# Designing a minibinder against the ferric uptake regulation protein

The target is the ferric uptake regulation protein from Hydrogenophilus, a member of a family of metal-sensing gene regulators. The site combines helical surface and adjoining loops, and the binder is a 74-residue helical miniprotein. All structures here are computed models, and all binding outcomes are predictions drawn from them.

Target sequence: MPQDPIAQTLARYGRVTAARWWALAILREAKQPLTPDELFAATTAATPKAPDRVTVYRALDWLVAKGLVRRIAASDRAARFEVASNNPAHAHFLCTTCGRTWCLPPHPTPWPPLPDGFVPREAELVIRGQCAHCH

Starting binder: MSKAERDAERLIEMMEREGLKDQEEGTKRAMEKLPEISILGLAPMLRRAREYAKKNGVSYLEALRAVLEEEKRA

In silico complex, binder last:
């Protein structure tokens, strides 16, 4: 019988709060990275007892700090967030016209030479350009 | 019929089948049992349903049905 896998994951890193639970649950089901406002809107649509905006944003920061969620570099728009994958090679496409981002298939990402004692955990490739709807 | 409309129908059917009337419980169960449904894509309709239920004094499930019917007629 499946238990609450969101709660089980969170419990390994700290307290299981509603804000942390909903943020991770929604990001896991998202098909694309979300802004904090999109995450908050989805949370408020999902439950009448949604945490307030500040609490959701703090949960998001906590998830990033624990490595469960990654922050994707923003241009002139709000940062976007997604569940951190176990795949160290990860790529995104950022449309510079509409601001949308897409997760691209995994690909080999060579690590550059690192100083002694540095331990790499992940690398990110961001491809900037125009999506099919913006060119 | 849009994907959001199809997703709403599946959510309503699941909630009816399982006797769920509560919004939060319905959403959590859908995330568990209906992985093909996009909660993000449903968000506008779910918000309208909660507002409709409050304004008209009806259950969330009744409100969701009414909002879905409005969407299908548009």
């Amino acid at each position: 019988m499946p238990q609450d896998p969101i709660a089980q994951t969170l419990a390994r890193y700290g307290r299981v709060t509603a804000a942390r639970w909903w943020a991770l649950a929604i990001l896991r089901e998202a098909k694309q990275p979300l802004t904090p406002d999109e995450l908050f809107a989805a949370t408020t649509a999902a439950t009448p007892k949604a945490p307030d905006r500040v609490t959701v944003y703090r949960a998001l920061d906590w998830l990033v700090a624990k490595g469960l969620v990654r922050r994707i570099a923003a241009s002139d728009r709000a940062a976007r967030f997604e569940v951190a994958s176990n795949n160290p090679a990860h790529a995104h496409f950022l449309c510079t016209t509409c601001g949308r981002t897409w997760c691209l298939p995994p690909h080999p990402t060579p690590w550059p030479p690192l100083p002694d004692g540095f331990v790499p955990r992940e690398a990110e490739l961001v491809i900037r350009g125009q999506c099919a709807h913006c060119h | 019929m849009s994907k959001a409309e199809r997703d709403a129908e599946r959510l309503i059917e699941m909630m009816e089948r399982e006797g769920l009337k509560d919004q939060e419980e319905g959403t959590k169960r859908a995330m568990e049992k209906l992985p093909e449904i996009s909660i993000l894509g449903l968000a506008p309709m779910l918000r309208r349903a909660r507002e409709y239920a409050k304004k008209n004094g009806v259950s969330y499930l009744e409100a969701l049905r009414a909002v879905l019917e409005e969407e299908k007629r548009a």

Substitutions always refer to the binder. Each variant is made from and compared with the baseline, the best design so far, and its substitutions carry forward only if it becomes the new baseline.

## E24→A + L40→K + A43→G

Binder E24 rests against target W22 and hydrogen-bonds to target T47, while binder L40 and A43 only graze the surface. Does E24→A + L40→K + A43→G hurt binding?

Yes, predicted binding suffers badly, and no reliable pose emerges. Alanine cannot keep the side-chain hydrogen bond, though any of the three substitutions could contribute.

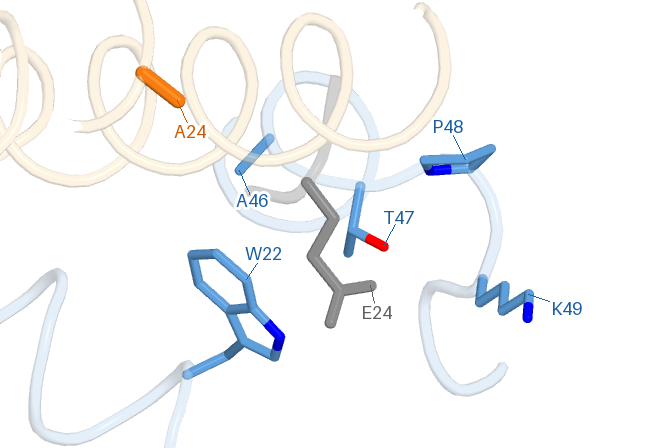
E24→A is overlaid on the earlier pose near target W22 and T47, with the old side chain gray, the new one orange and target residues blue. Throughout, dashed lines are the polar contacts of just the one model drawn; the text counts only contacts that most of the models share.

## Q23→Y + M31→N + A43→W + L46→F

Binder Q23 hydrogen-bonds to the backbone of target A45, which binder L46 touches and A43 grazes. Binder M31 lies against target W22, I26 and E29. Is this variant a weaker or stronger partner?

Much weaker, the prediction suggests, with its placement uncertain. Polar asparagine may suit the largely hydrophobic patch poorly, and three new aromatic rings may crowd the interface.

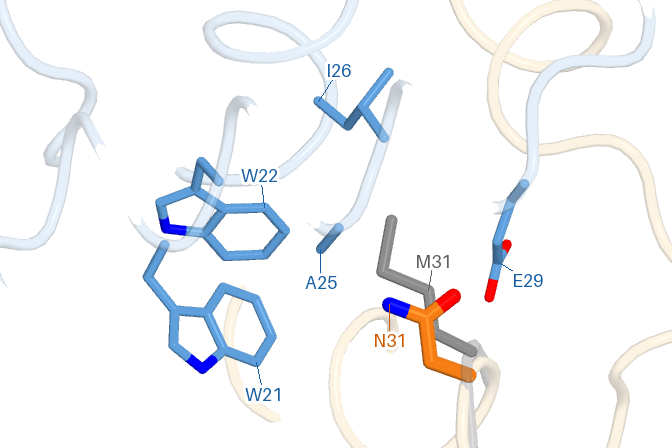
M31→N is overlaid on the earlier pose beside target W22, I26 and E29.

## Q23→E + K28→A + E32→D + R50→L

Binder Q23 and R50 hydrogen-bond to the target backbone and touch its P48. Binder K28 lies against target W21 and W22, while binder E32 has no lasting partner. Any binding benefit from replacing all four?

None. The set is a large predicted liability and leaves the pose unresolved. Leucine cannot supply arginine's hydrogen bond, and alanine covers little tryptophan surface, both plausible costs.

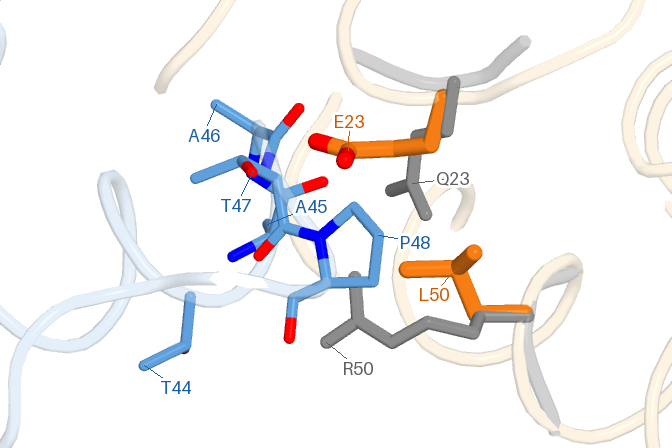
Q23→E and R50→L are overlaid on the earlier pose along target T44 to P48.

## T27→N

Binder T27 touches target W22 and hydrogen-bonds to the backbone of target A46. Is T27→N a good or bad idea for binding?

A bad idea on this baseline: predicted binding drops. The complex is too uncertain for contacts to explain why.

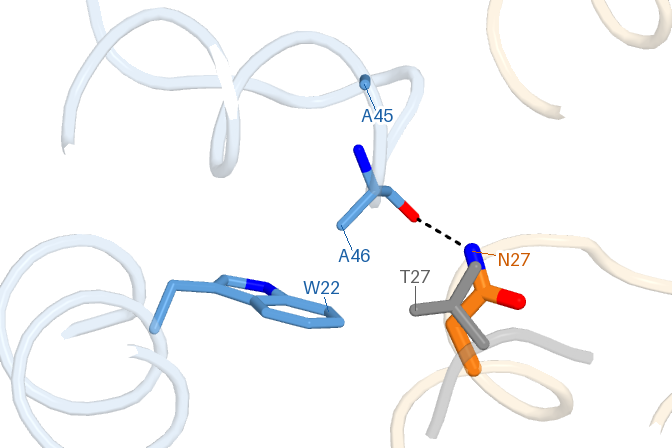
T27→N is shown with target W22, A45 and A46.

## Q23→M + M31→I + L46→W

Binder Q23 and L46 meet target A45, and binder M31 covers target W22 and I26. Does Q23→M + M31→I + L46→W leave binding better or worse than the baseline?

Far worse in the prediction, with no dependable pose. Losing glutamine's backbone hydrogen bond may matter, as may the altered hydrophobic shapes.

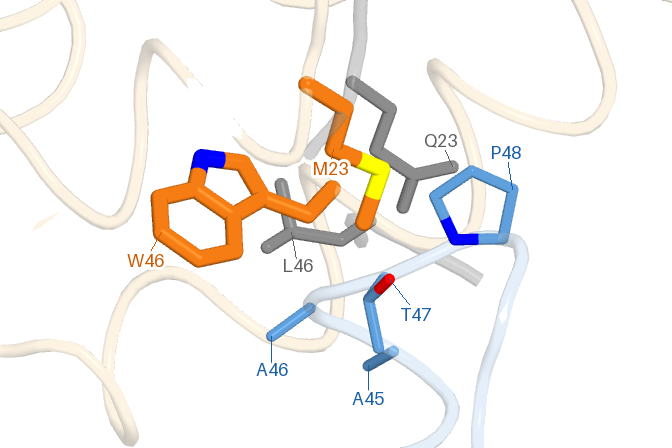
Q23→M and L46→W appear beside target A45 to P48.

## L46→F

Binder L46 sits against target A45. In the model, does L46→F tighten or loosen the complex?

It loosens the modelled complex, and the binder's position becomes unclear. The larger ring may be awkward in this particular background, but there are no contacts to confirm that.

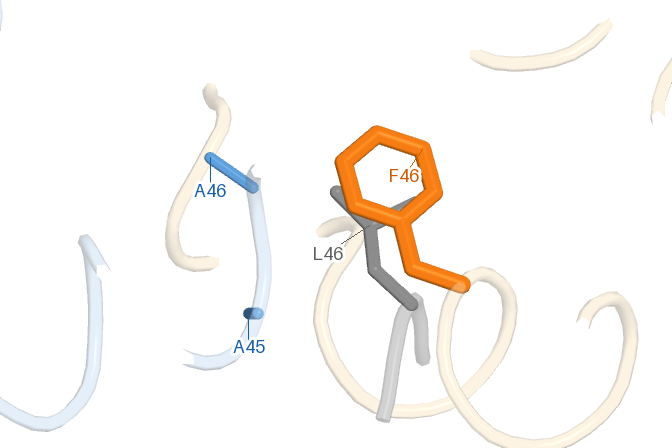
L46→F is shown with target A45 and A46.

## K28→S

Binder K28, on helix 2, lies against target W21 and W22. Does K28→S hurt binding?

Yes, predicted binding suffers. Serine still touches both tryptophans, but probably offers less surface than lysine's long chain. Binder Q23 and M31 gain contacts, yet binder E24 leaves target W22, and binder E32 approaches the like-charged target D4.

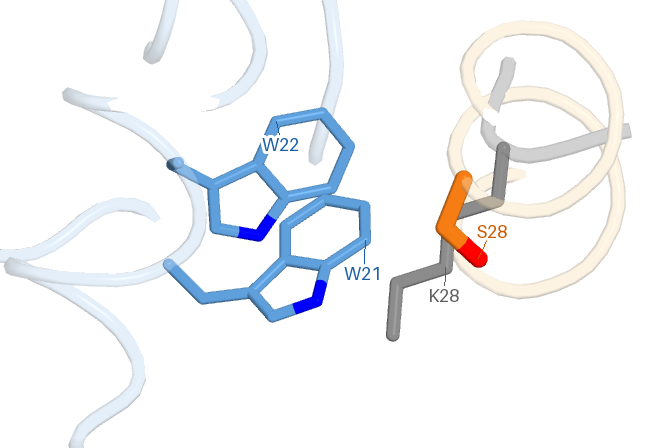
K28→S is shown with target W21 and W22.

## E24→L + A43→V + R47→Y

Binder E24 hydrogen-bonds to target T47, and binder R47 to the backbone of target A41. Binder A43 skims target A42 and A45. Is this variant a weaker or stronger partner?

Far weaker, it appears from the model, which cannot place it reliably. Replacing two hydrogen-bonding side chains is a likely cost.

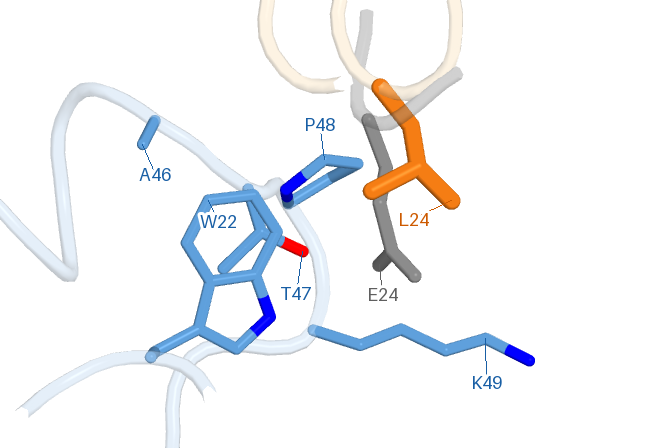
E24→L appears near target W22, T47 and K49.

## E24→D + E32→A + K54→E

Binder E24 meets target W22 and T47, whereas binder E32 and K54 make no consistent contact. Any binding benefit from E24→D + E32→A + K54→E?

Yes, a predicted benefit, and this becomes the baseline. Binder D24 keeps the hydrogen bond to target T47 and touches target K49. Binder Q23 adds a backbone bond to target A46, while binder M31 and K33 reach target A25 and Q3, respectively. The shorter acid may fit the loop better, and binder A32 may avoid repulsion from target D4, but neither effect is isolated.

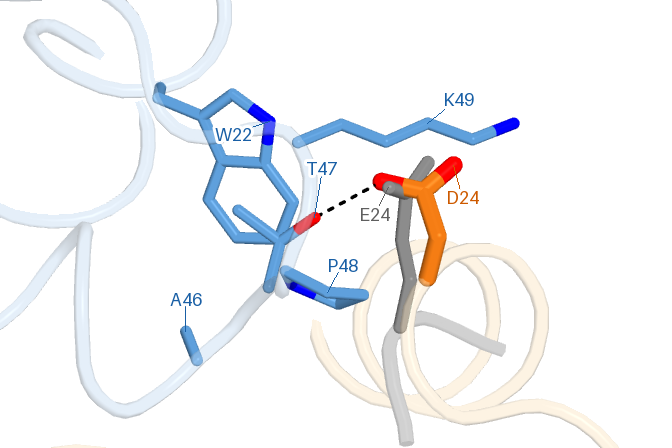
E24→D appears near target W22, T47 and K49.

## L46→F in the D24 background

Binder L46 now only brushes target A45 and A46. Is L46→F a good or bad idea here?

A bad idea; predicted binding drops sharply. Phenylalanine gets no better purchase, and binder M31, K33 and R47 lose their respective contacts with target I26, Q3 and A45. In this background, the ring may shift how the binder sits.

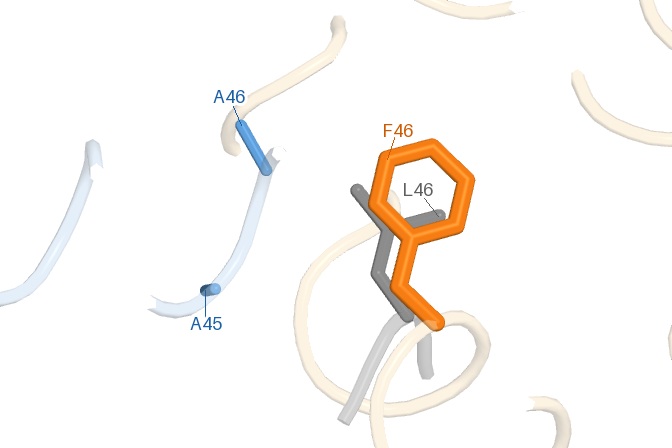
L46→F appears beside target A45 and A46.

## E5→L + T27→N + E36→G + L46→F

Binder T27 meets target W22 and the A46 backbone, and binder L46 brushes the site. Binder E5, in helix 1, and E36, in a loop, have no regular target partners. Do these substitutions leave binding better or worse?

Better, by prediction, and all four join the baseline. Binder N27 keeps threonine's contacts, and binder F46 settles against target A45. Binder D24 gains a hydrogen bond to target W22 and a salt bridge to target K49, and binder I39 reaches that tryptophan too, although some other contacts disappear.

T27→N and L46→F each lower predicted binding alone, so context evidently matters. They may complement each other, or the other two substitutions may adjust the fold to accommodate them.

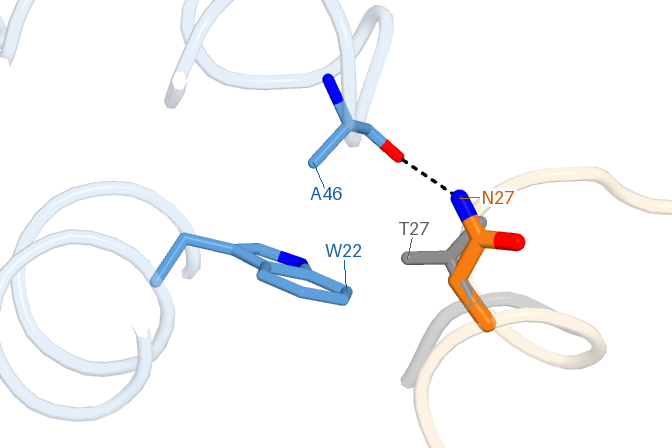
T27→N is shown with target W22 and A46.

## N27→E + G41→K + R50→A

Binder N27 hydrogen-bonds to the target backbone at A46, and binder R50 does so at T44 and A45. Binder G41 has no persistent contact. Does this combination tighten or loosen the modelled complex?

It greatly loosens the modelled complex, leaving no trustworthy pose. Neither charged glutamate nor alanine can donate a side-chain hydrogen bond to a backbone carbonyl, which may explain the loss.

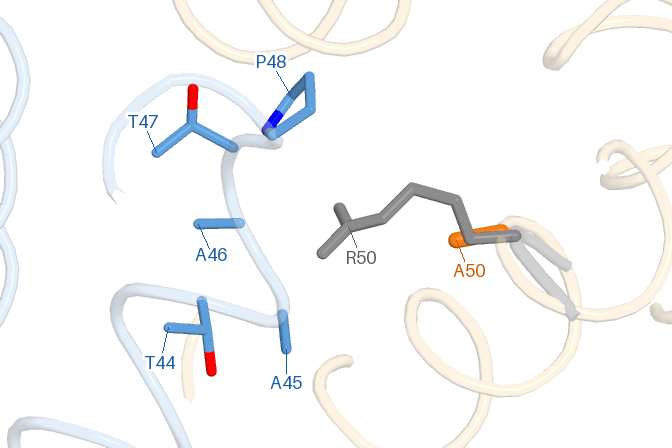
R50→A is overlaid on the earlier pose along target T44 to P48.

## M14→L

Binder M14 sits in helix 1 with no sustained target contact. Does M14→L hurt binding?

Yes, predicted binding suffers. Leucine also stays off the target, and binder L40 even gains contact with target I26, so the contacts do not explain the decline.

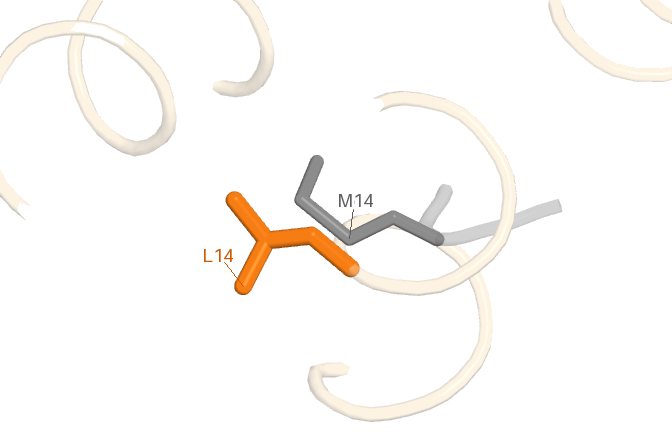
M14→L is shown with no target residue near enough to draw.

## M31→G + I39→N + L40→T + R47→H

Binder M31 and I39 touch target W22, binder L40 touches target A30, and binder R47 hydrogen-bonds to the target's A41 backbone. Any binding benefit from these substitutions?

None. They are a severe predicted liability, and the binder finds no clear position. Removing so much hydrophobic surface at once is a plausible cause.

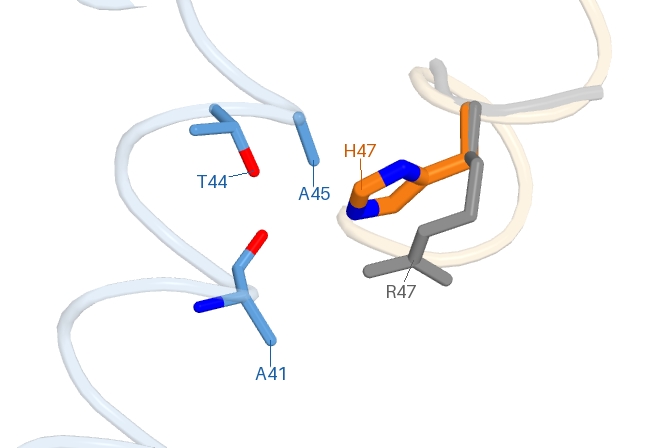
R47→H is overlaid on the earlier pose near target A41, T44 and A45.

## N27→T + F46→N + R50→Q

Binder N27 and R50 hydrogen-bond along the target backbone from T44 to A46, and binder F46 rests on target A45. Is N27→T + F46→N + R50→Q a good or bad idea?

A bad idea; predicted binding falls steeply. Binder T27 touches target W22 but lacks the backbone bond, binder N46 hardly reaches target A45, and binder Q50 bonds only to target T44. Binder D24 loses contacts too, suggesting that the hold on this whole stretch slips.

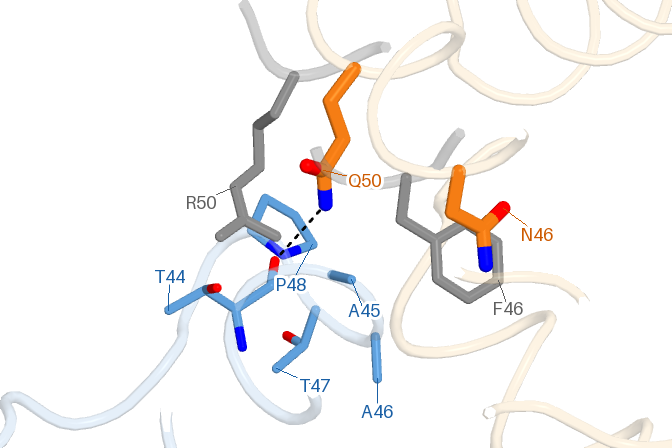
R50→Q and F46→N appear along target T44 to P48.

## D24→V

Binder D24 hydrogen-bonds to target W22 and T47 and forms a salt bridge with target K49. Does D24→V leave binding better or worse?

Far worse, according to the model, which yields no convincing pose. Valine's side chain can make none of those polar interactions, so this lone substitution suggests that they matter.

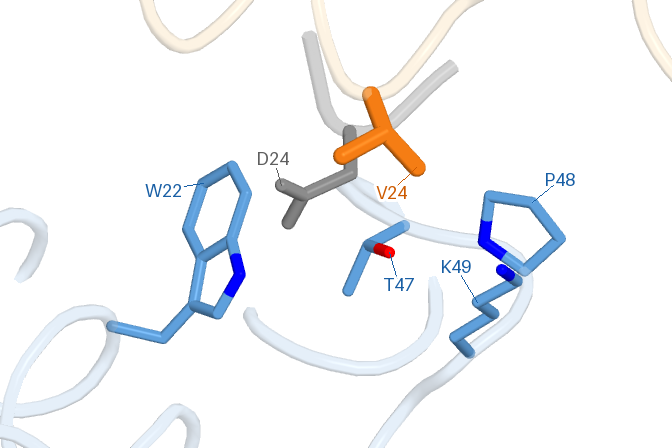
D24→V is shown with target W22, T47, P48 and K49.

## L34→Y

Binder L34 lies in a loop without a stable target contact. In the model, does L34→Y tighten or loosen the complex?

It tightens the modelled complex and becomes the baseline. Tyrosine does not engage the target either, but binder M31 and L40 gain contact with target I26, and binder A32 with target D4. Binder D24 loses its salt bridge and its bond to target W22, which binder N27 also leaves. The effect is probably indirect, perhaps through the loop's shape.

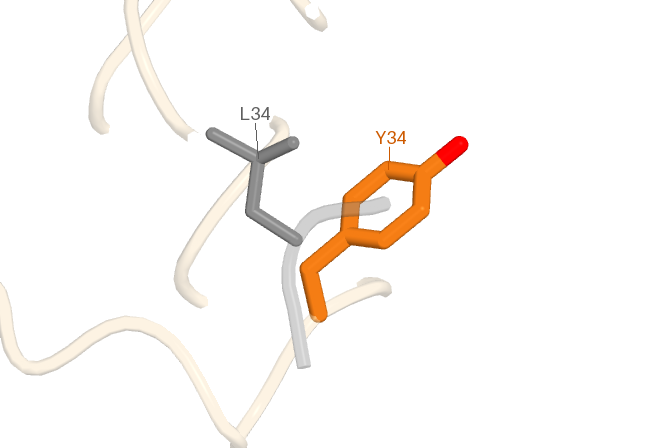
L34→Y is shown with no target residue near enough to draw.

## K28→L + I39→T + F46→Y + R50→H

Binder K28 covers target W21 and W22, and the backbone of binder I39 bonds to target E29. Binder F46 grazes target A45, and binder R50 bonds to the target's T44 backbone. Is this variant a weaker or stronger partner?

Much weaker in the prediction, with an unsettled pose. Histidine may lack arginine's reach, though the four effects cannot be separated.

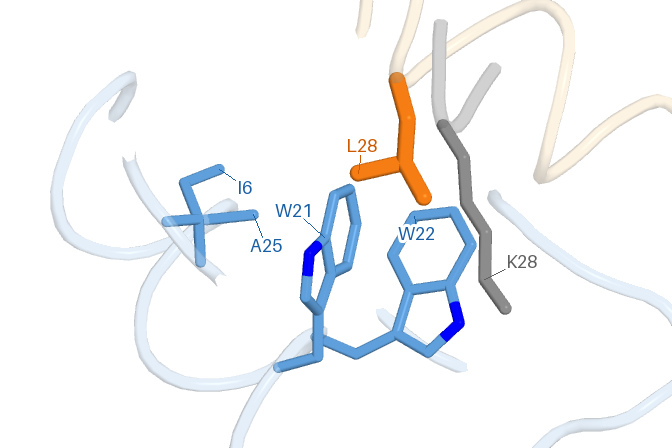
K28→L is overlaid on the earlier pose near target I6, W21, W22 and A25.

## K28→E + L40→F + A43→L + F46→Y

Binder K28 meets the target's tryptophan pair, binder L40 nestles against target I26, E29 and A30, and binder A43 and F46 skim target A45. Any binding benefit from this set?

None. It is a major predicted liability, with no well-defined complex. An acid beside the tryptophans may be unfavorable, and the larger side chains may crowd the interface.

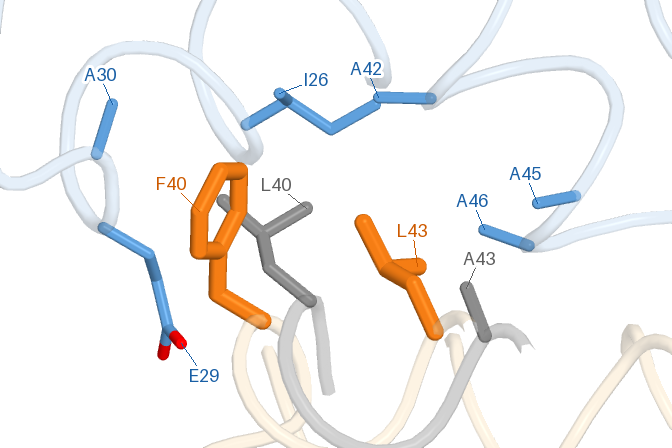
L40→F and A43→L appear near target I26, E29, A30 and A45.

## The resulting design and what the target favors

The best design overall is the L34→Y variant, which carries E5→L + E24→D + T27→N + E32→A + L34→Y + E36→G + L46→F + K54→E. It is predicted to bind far better than the start, with a confidently modelled interface.

Final binder: MSKALRDAERLIEMMEREGLKDQDEGNKRAMAKYPGISILGLAPMFRRAREYAEKNGVSYLEALRAVLEEEKRA

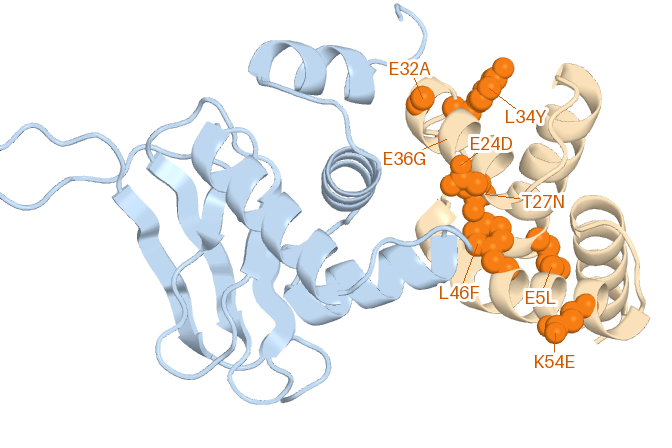
The whole final complex shows the target in pale blue and the binder in pale orange, with side chains that differ from the start as orange spheres.

Along target T44 to K49, the predictions favor polar side chains. Binder Q23, N27 and R50 hydrogen-bond to the target backbone, while a short acid at binder position 24 engages target T47.

Across target W21 to A30, they favor long side chains with hydrocarbon surface: binder K28 against the tryptophans, and binder M31 and L40 around target I26. Binder S38 and the backbone of I39 and L40 add hydrogen bonds to target E29. Near the target's N terminus, binder A32 and K33 touch target D4 and Q3, and a neutral residue at position 32 may be preferable to an acid.

The predictions argue most directly against valine at binder position 24 and serine at 28. Less directly, they argue against combinations that strip away backbone hydrogen bonds or hydrophobic cover. They favor N27 and F46 only as part of a larger set, and they respond to positions off the interface, preferring methionine at 14 and tyrosine at 34 over leucine at either.